# Reshaping a minibinder for a putative restriction endonuclease

The surface our binder covers is a largely nonpolar patch, assembled from a helix, its neighbouring loops and a short strand. It belongs to a putative restriction endonuclease domain-containing protein from Sphingomonadaceae.

Target sequence: MNMMPSSDLQPFRLRIEDYELLDRAGAFEDQKVELVEGAIITVNAQFQAHTVVQARLAFRLQVALEAMASPLMALPEASLALPPHNLPNPDILIARAVADRSYFRVEQVAIVIEVSDSTLRRDLGGKRTLYAVNNIPEYWVVDVDGRQVHQFWTPVDGSYADSRIVSLAGALQSATLPDLTIDGHGIL

Starting minibinder, 68 residues: VEHYRDEDGNQVAGSADSPPQFDLVFLLDIKRKVKRHFRRNGAGDEADEVLQLIDDAIAQTRARIAAQ

The two are predicted to dock like this:
């Protein structure tokens, strides 16, 4: 019998395929969940400010993408596969979409956007690292209380080399897609 | 790498100081739901693998809690 490595020193971490096995077995049928670093995370109810900002931001981004004849879409509540242990549900993805039974993959994604009400520190911390390690080209954190947007780009060695902060009420321009610009006035 | 809930109950990607961990109550609830699903719809070919995956997660979580 082959001796296992010291499993007492390794945290148990679900892979995406483990998540899928549980999902097919009905484990999550009455819950919204994410897989993050191998753990199942339940999604709690959100305050109105988060929902309003998410909806208005996604709509304005979609209008702008169509006006520039872009193949990208602004996609709320999408699942993004970051193998082997991550299946987050970013608030908004700017991505190419295919009409099949698959999760979004990194090569489809231009921008990940998180809308932060009470979670700002963690969205600027561990989530930022997660997306940088997986080479997501651009990451936004919308600080609802602070009325500002943190933009990060140029993922290198597990971090974003470039960043800026802009007013939520001002011009919101993608750093990596500079033709994608929207007016943020009245989003919140 | 383990994760934990923030003050609003949302799971977050971990930090080096305080990685998130499985919630034992949640795992036990998942096991109950899966067994109910099997009773109502049939267990299928994957049932033993599903229950073993959950039981492994429960066992590791109990061991972690006992070591605290």

All structures and binding effects here are computed, and experiments might tell a different story.

At the outset, the binder's first helix lays Phe22, Phe26, Ile30 and Val34 across the patch. Its second helix sets Val50 against the target's Leu21 and Ala25, and Ala57 against the target's Phe12. Each mutant carries substitutions in the best binder so far, which we call the template.

## Ala43Pro and Ala57Leu

Can you tell me what Ala43Pro with Ala57Leu does to affinity? It raises the predicted affinity. Where alanine touches only the target's Phe12, Leu57 also reaches Leu14, and the binder shifts its pose. Position 43, in a loop, has no steady target contact before or after. Leucine plausibly fills the nonpolar surface better, but we cannot separate its effect from the proline's. Both substitutions enter the template.

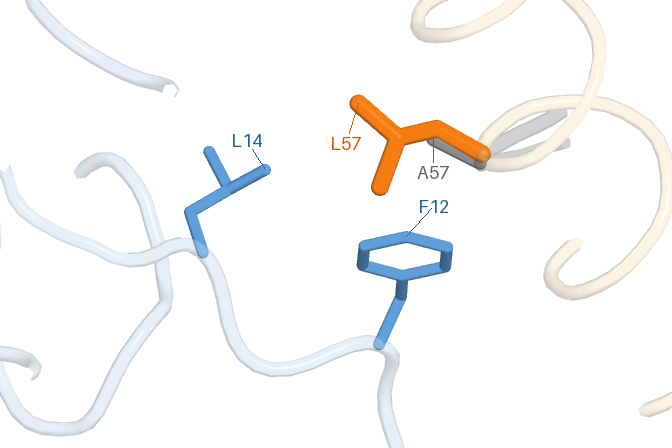
Ala57Leu beside target Phe12 and Leu14, with the old side chain gray, the new one orange and target residues blue. The close-ups each come from a single predicted structure, whose polar contacts are dashed; the description keeps to bonds found in a majority of the models.

## Phe22Met and Phe38Ala

Should we expect Phe22Met with Phe38Ala to boost binding? No, expect about the same. In the first helix, methionine keeps the ring's contacts with target Leu14, Ala39 and Ile40, while Ala38 gives up target Ala25. The pose shifts, but neither ring seems essential. We keep the template.

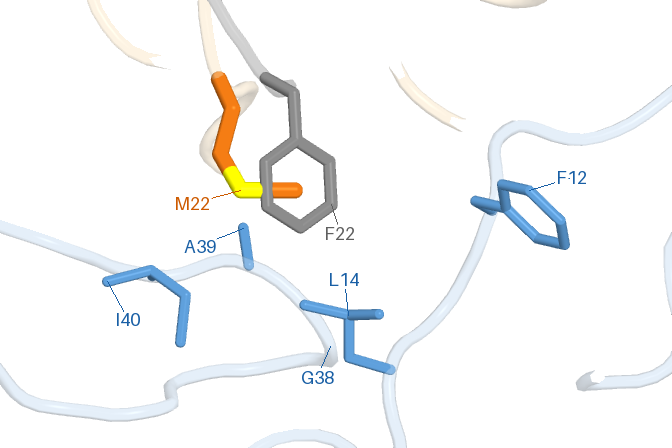
Phe22Met near target Phe12, Leu14, Ala39 and Ile40.

## Ile30Lys and His37Arg

What do Ile30Lys and His37Arg do to binding? They weaken predicted binding drastically, so the template stands. In its first helix, Ile30 rests on target Ala27, while His37 lies against target Ala25 and Gly26 and hydrogen-bonds to the Arg24 backbone. The mutant cannot be placed reliably. Long, charged side chains may suit this close-fitting surface poorly, though either substitution could be responsible.

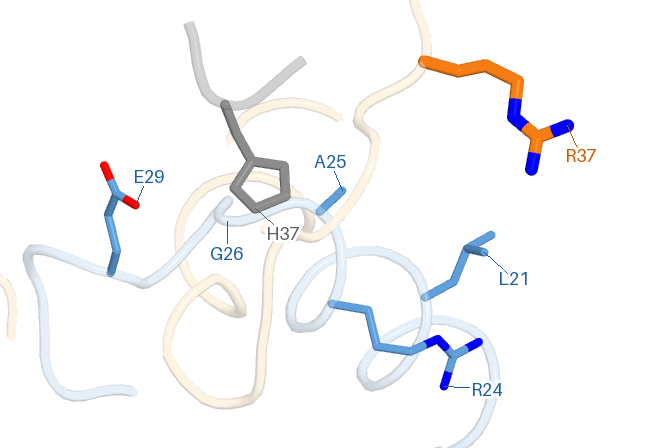
His37Arg laid onto the template's pose, near target Arg24, Ala25, Gly26 and Glu29.

## Val50Lys

If we make Val50Lys, would you call the result a stronger or weaker binder? Far weaker, by prediction, and we discard it. Valine nestles against target Leu21 and Ala25; with lysine, no dependable complex emerges. Is the trouble charge or length? This mutant alone cannot say.

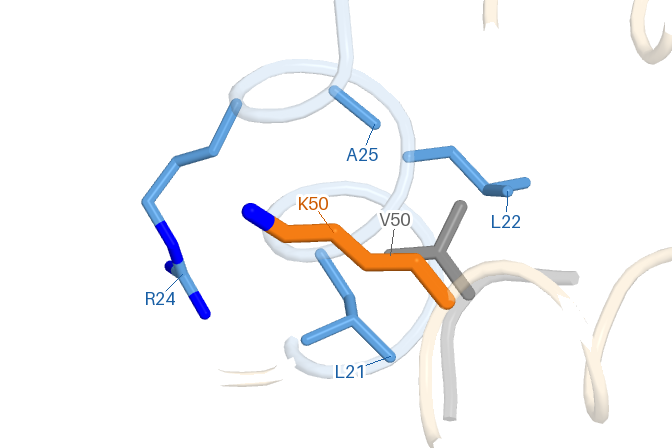
Val50Lys near target Leu21, Leu22, Arg24 and Ala25.

## Val50Met

Now tell me, what does Val50Met do to affinity? It lowers predicted affinity sharply, and we keep valine. Again the fit against target Leu21 and Ala25 gives way to an uncertain pose. Methionine is nonpolar, so charge cannot explain both results. The likelier reading is that this site needs a compact side chain.

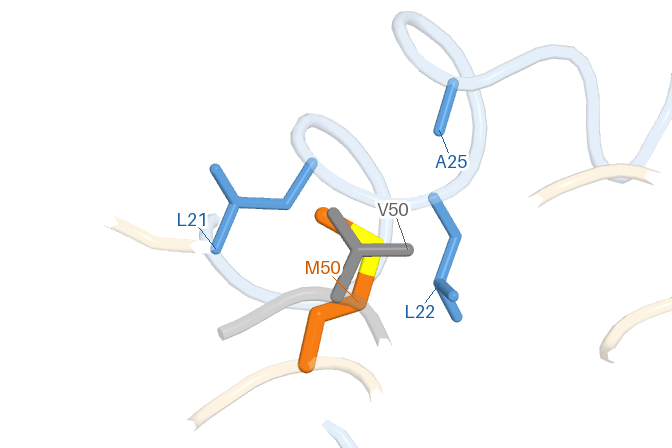
Val50Met near target Leu21, Leu22 and Ala25.

## Phe22Asp

Should we expect Phe22Asp to boost binding? Yes, a boost is predicted, and this mutant becomes the template. Phenylalanine lies against target Leu14, Ala39 and Ile40, whereas aspartate holds no steady contact, so the local contacts do not explain the gain.

Look instead at the whole binder, which shifts. In one of its loops, Arg5 and the Gly9 backbone now hydrogen-bond to target Asn44, and Asp6 forms a salt bridge with target Arg122. Contacts with target Asp30 disappear, as does that of binder Leu53 with target Phe12. Perhaps replacing the ring lets the binder settle where its loop can engage.

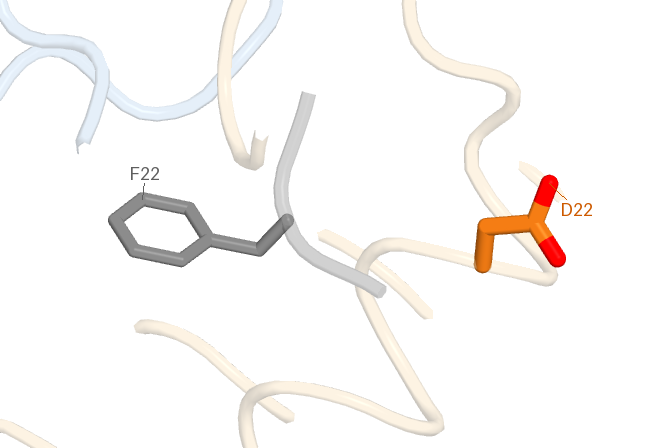
Phe22Asp, with the previous binder laid onto the new pose.

## Ile30Asn and Glu49Asp

What do Ile30Asn and Glu49Asp do to binding? They greatly weaken it in the model, and neither is kept. Ile30 now covers target Ala27 and Phe28, and Glu49 in the second helix leans on target Leu21; the mutant has no trustworthy pose. Both mutants with a polar residue at 30 fare badly, which suggests a need for nonpolar packing, although each carries a second substitution.

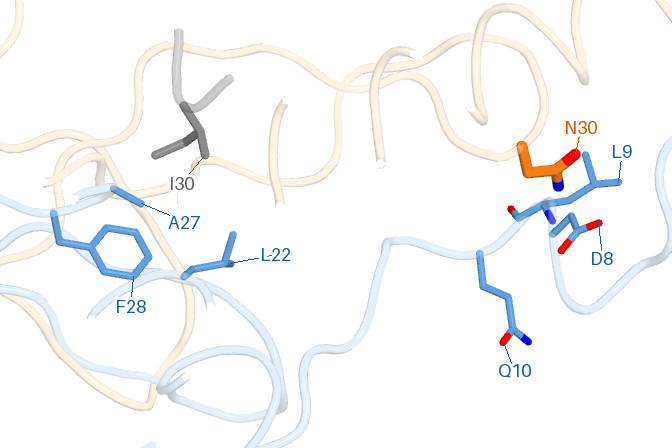
Ile30Asn laid onto the template's pose, near target Leu22, Ala27 and Phe28.

## Phe26Arg and Val50Tyr

With Phe26Arg and Val50Tyr, would you call the binder stronger or weaker? Much weaker, the prediction says, so we move on without them. In the template, Phe26 contacts target Phe12 and Ile40, and Val50 still meets Leu21 and Ala25. The mutant's placement is unresolved. A bulky tyrosine fits our crowding explanation at 50, which leaves the arginine's share unknown.

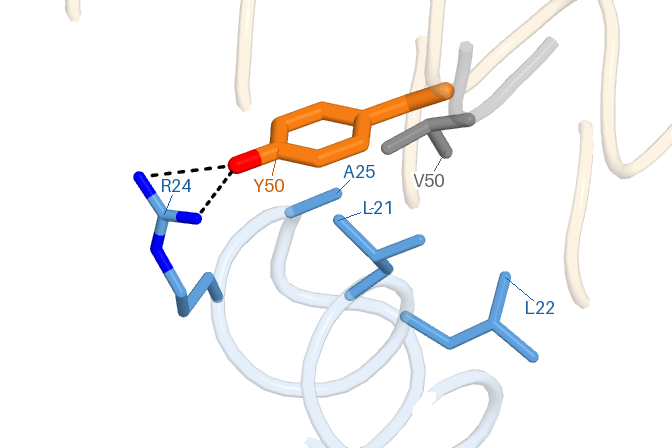
Val50Tyr near target Leu21, Leu22, Arg24 and Ala25.

## Gly9Gln and Ala13Leu

Can you tell me what Gly9Gln with Ala13Leu does to affinity? It leaves predicted affinity about unchanged. Loop residue 9 still hydrogen-bonds to target Asn44, and strand residue 13 to target Ile40. Both use their backbones, which may explain the tolerance. Leucine adds packing against target Phe12 and Ile40, but binder Asp23 and Phe26 lose touch with Phe12. The template stays.

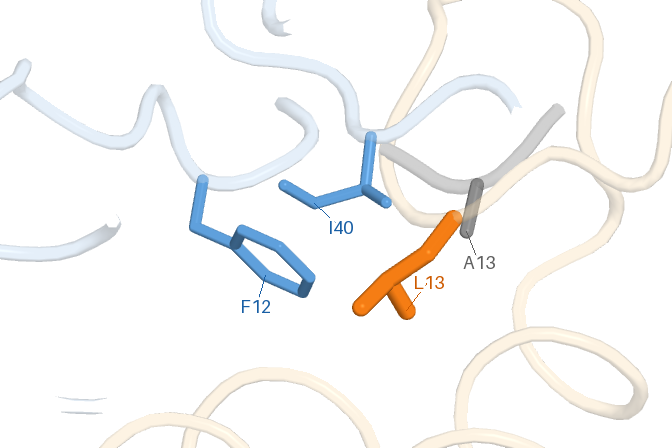
Ala13Leu beside target Phe12 and Ile40.

## Ala63Leu

Should we expect a boost from Ala63Leu? No, expect no real change. Alanine, late in the second helix, grazes target Leu9; leucine also brushes Met3 and Asp8. Such glancing contact apparently adds little, and we retain alanine.

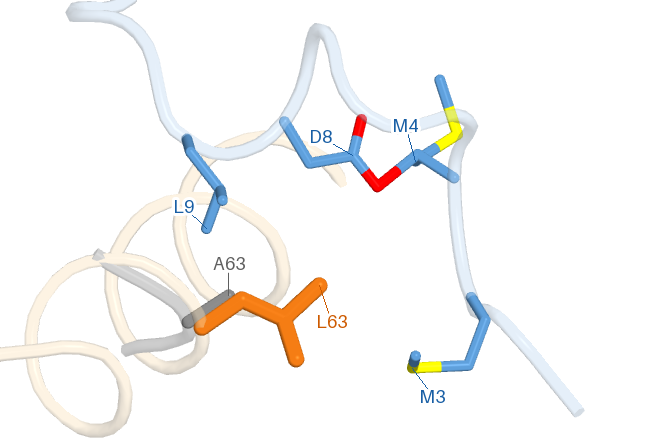
Ala63Leu near target Met3, Met4, Asp8 and Leu9.

## Leu27Ile and Ala63Gly

What do Leu27Ile and Ala63Gly do to binding? Nothing notable; predicted binding holds steady. Isoleucine loosens the first helix's contact with target Phe12, and glycine loses the faint touch on target Leu9. New hydrogen bonds from binder Gly14 and Gln60 to the target's backbone may compensate. Neither substitution carries forward.

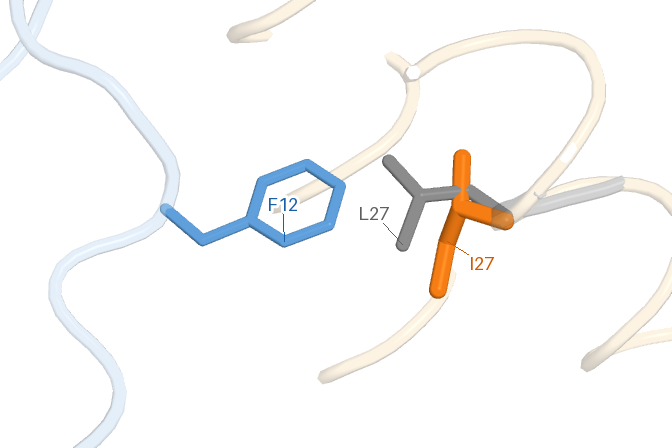
Leu27Ile beside target Phe12.

## Lys33Ser

If we make Lys33Ser, is the binder stronger or weaker? Neither; it is predicted to be comparable, and the template remains. Lysine in the first helix skims target Gly26, Ala27 and Gln31, while serine settles against Ala27. The long, charged side chain appears dispensable.

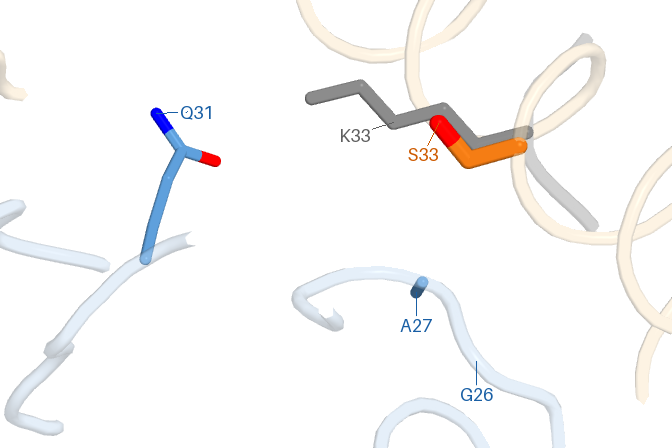
Lys33Ser near target Gly26, Ala27 and Gln31.

## Glu7Ala

Tell me, what does Glu7Ala do to affinity? It leaves computed affinity much as it is. The loop glutamate rests against target Arg121, and alanine loses that contact. Despite their opposite charges, the pair seems to contribute little. We keep the template.

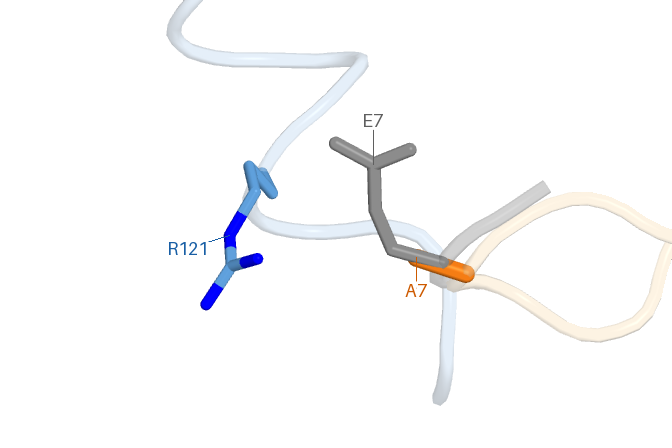
Glu7Ala beside target Arg121.

## Asn10Trp

Should we expect Asn10Trp to boost binding? No, expect it to stay level. The loop asparagine touches only target Ile41, while tryptophan also spreads over Thr42, Val43, Thr119 and Arg122. The contacts do not explain why this wider coverage brings no gain. Asparagine stays.

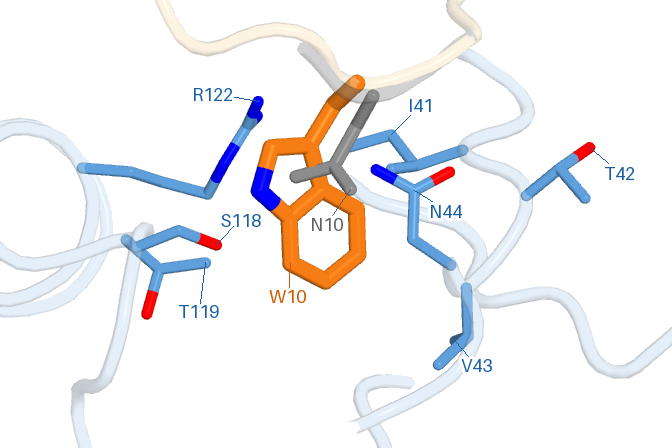
Asn10Trp near target Ile41, Thr42, Val43, Thr119 and Arg122.

## Glu7Asp and Asn10Arg

What do Glu7Asp and Asn10Arg do to binding? Modelled binding holds steady, and neither is adopted. Asp7 loses target Arg121. Arg10 keeps target Ile41 and reaches Arg122, bringing like charges together. Gains elsewhere, including a salt bridge from binder Arg36 to target Asp30, may offset any repulsion.

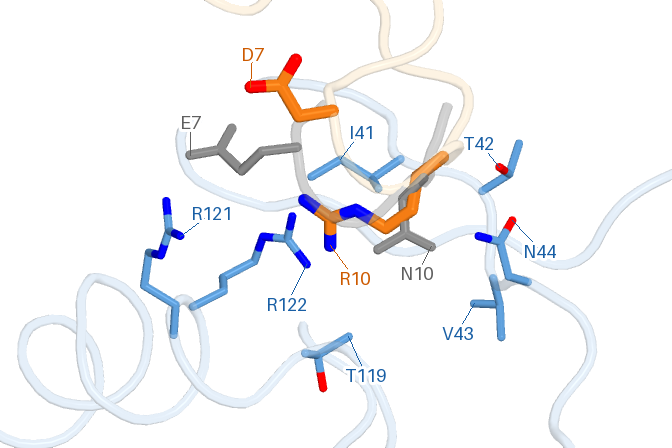
Asn10Arg and Glu7Asp near target Ile41, Arg121 and Arg122.

## Glu2Lys

Would you call the Glu2Lys mutant a stronger or weaker binder? Neither, according to the prediction. This loop position makes no lasting target contact with either charge, which probably explains the indifference. The template is unchanged.

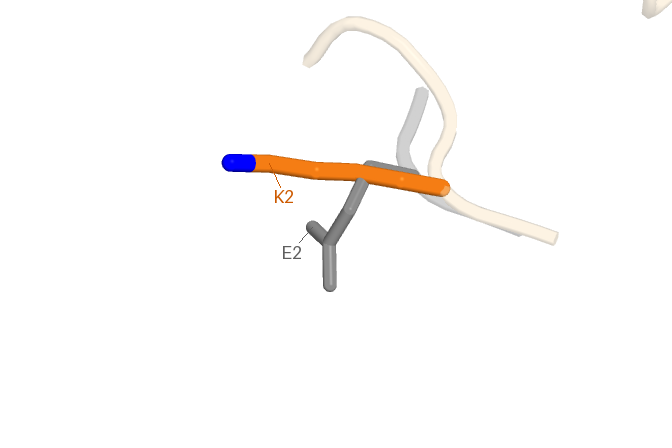
Glu2Lys in a loop of the binder.

## Ser15Trp

Can you tell me what Ser15Trp does to affinity? It lowers predicted affinity severely, and we keep serine. This small loop residue only brushes target Pro11 and Ala39, yet with tryptophan no convincing pose is found. Perhaps the large ring prevents the adjacent binder strand from pairing with the target. Light contact need not mean spare room.

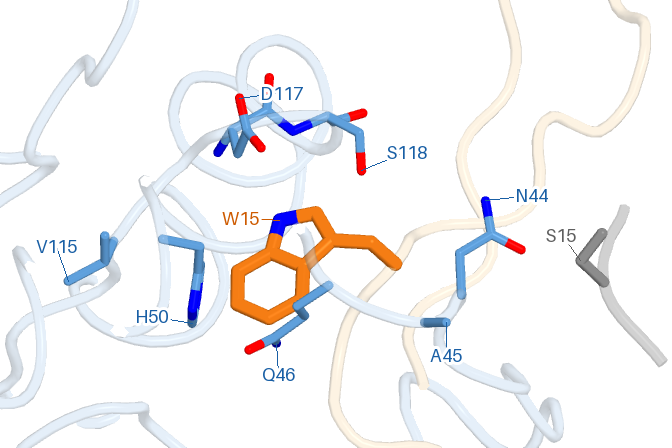
Ser15Trp laid onto the template's pose, near target Asn44, Gln46, His50 and Asp117.

## The design with Phe22Asp, Ala43Pro and Ala57Leu

Our best design carries these three substitutions. It is predicted to bind far better than the starting binder, with a confidently modelled interface.

Final sequence: VEHYRDEDGNQVAGSADSPPQDDLVFLLDIKRKVKRHFRRNGPGDEADEVLQLIDDLIAQTRARIAAQ

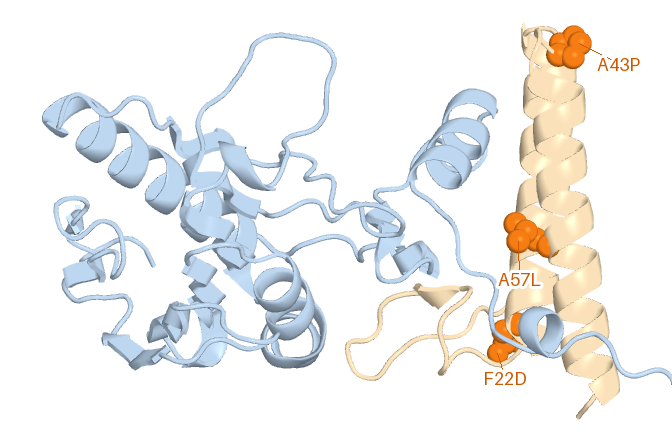
The final complex, with the target pale blue, the binder pale orange and side chains that differ from the start as orange spheres.

So what does this target want? The predictions favor closely fitted nonpolar side chains on the binder's helices: compact valine at 50 against target Leu21 and Ala25 and, judging from paired substitutions, isoleucine at 30 against Ala27 and Phe28 and leucine at 57 against Phe12 and Leu14. Binder Phe26 and His37 also line the interface, though their individual worth is untested.

At binder position 22 they favor aspartate over phenylalanine, in a pose where binder Gln11 and Ala13 pair with the backbone of target Thr42 and Ile40, and the preceding loop makes polar contacts with target Asn44 and Arg122. Extra bulk at binder positions 10, 13 and 63 brings no predicted gain. Above all, the predictions argue against long or bulky residues at 50, tryptophan at 15 and, less certainly, polar residues at 30.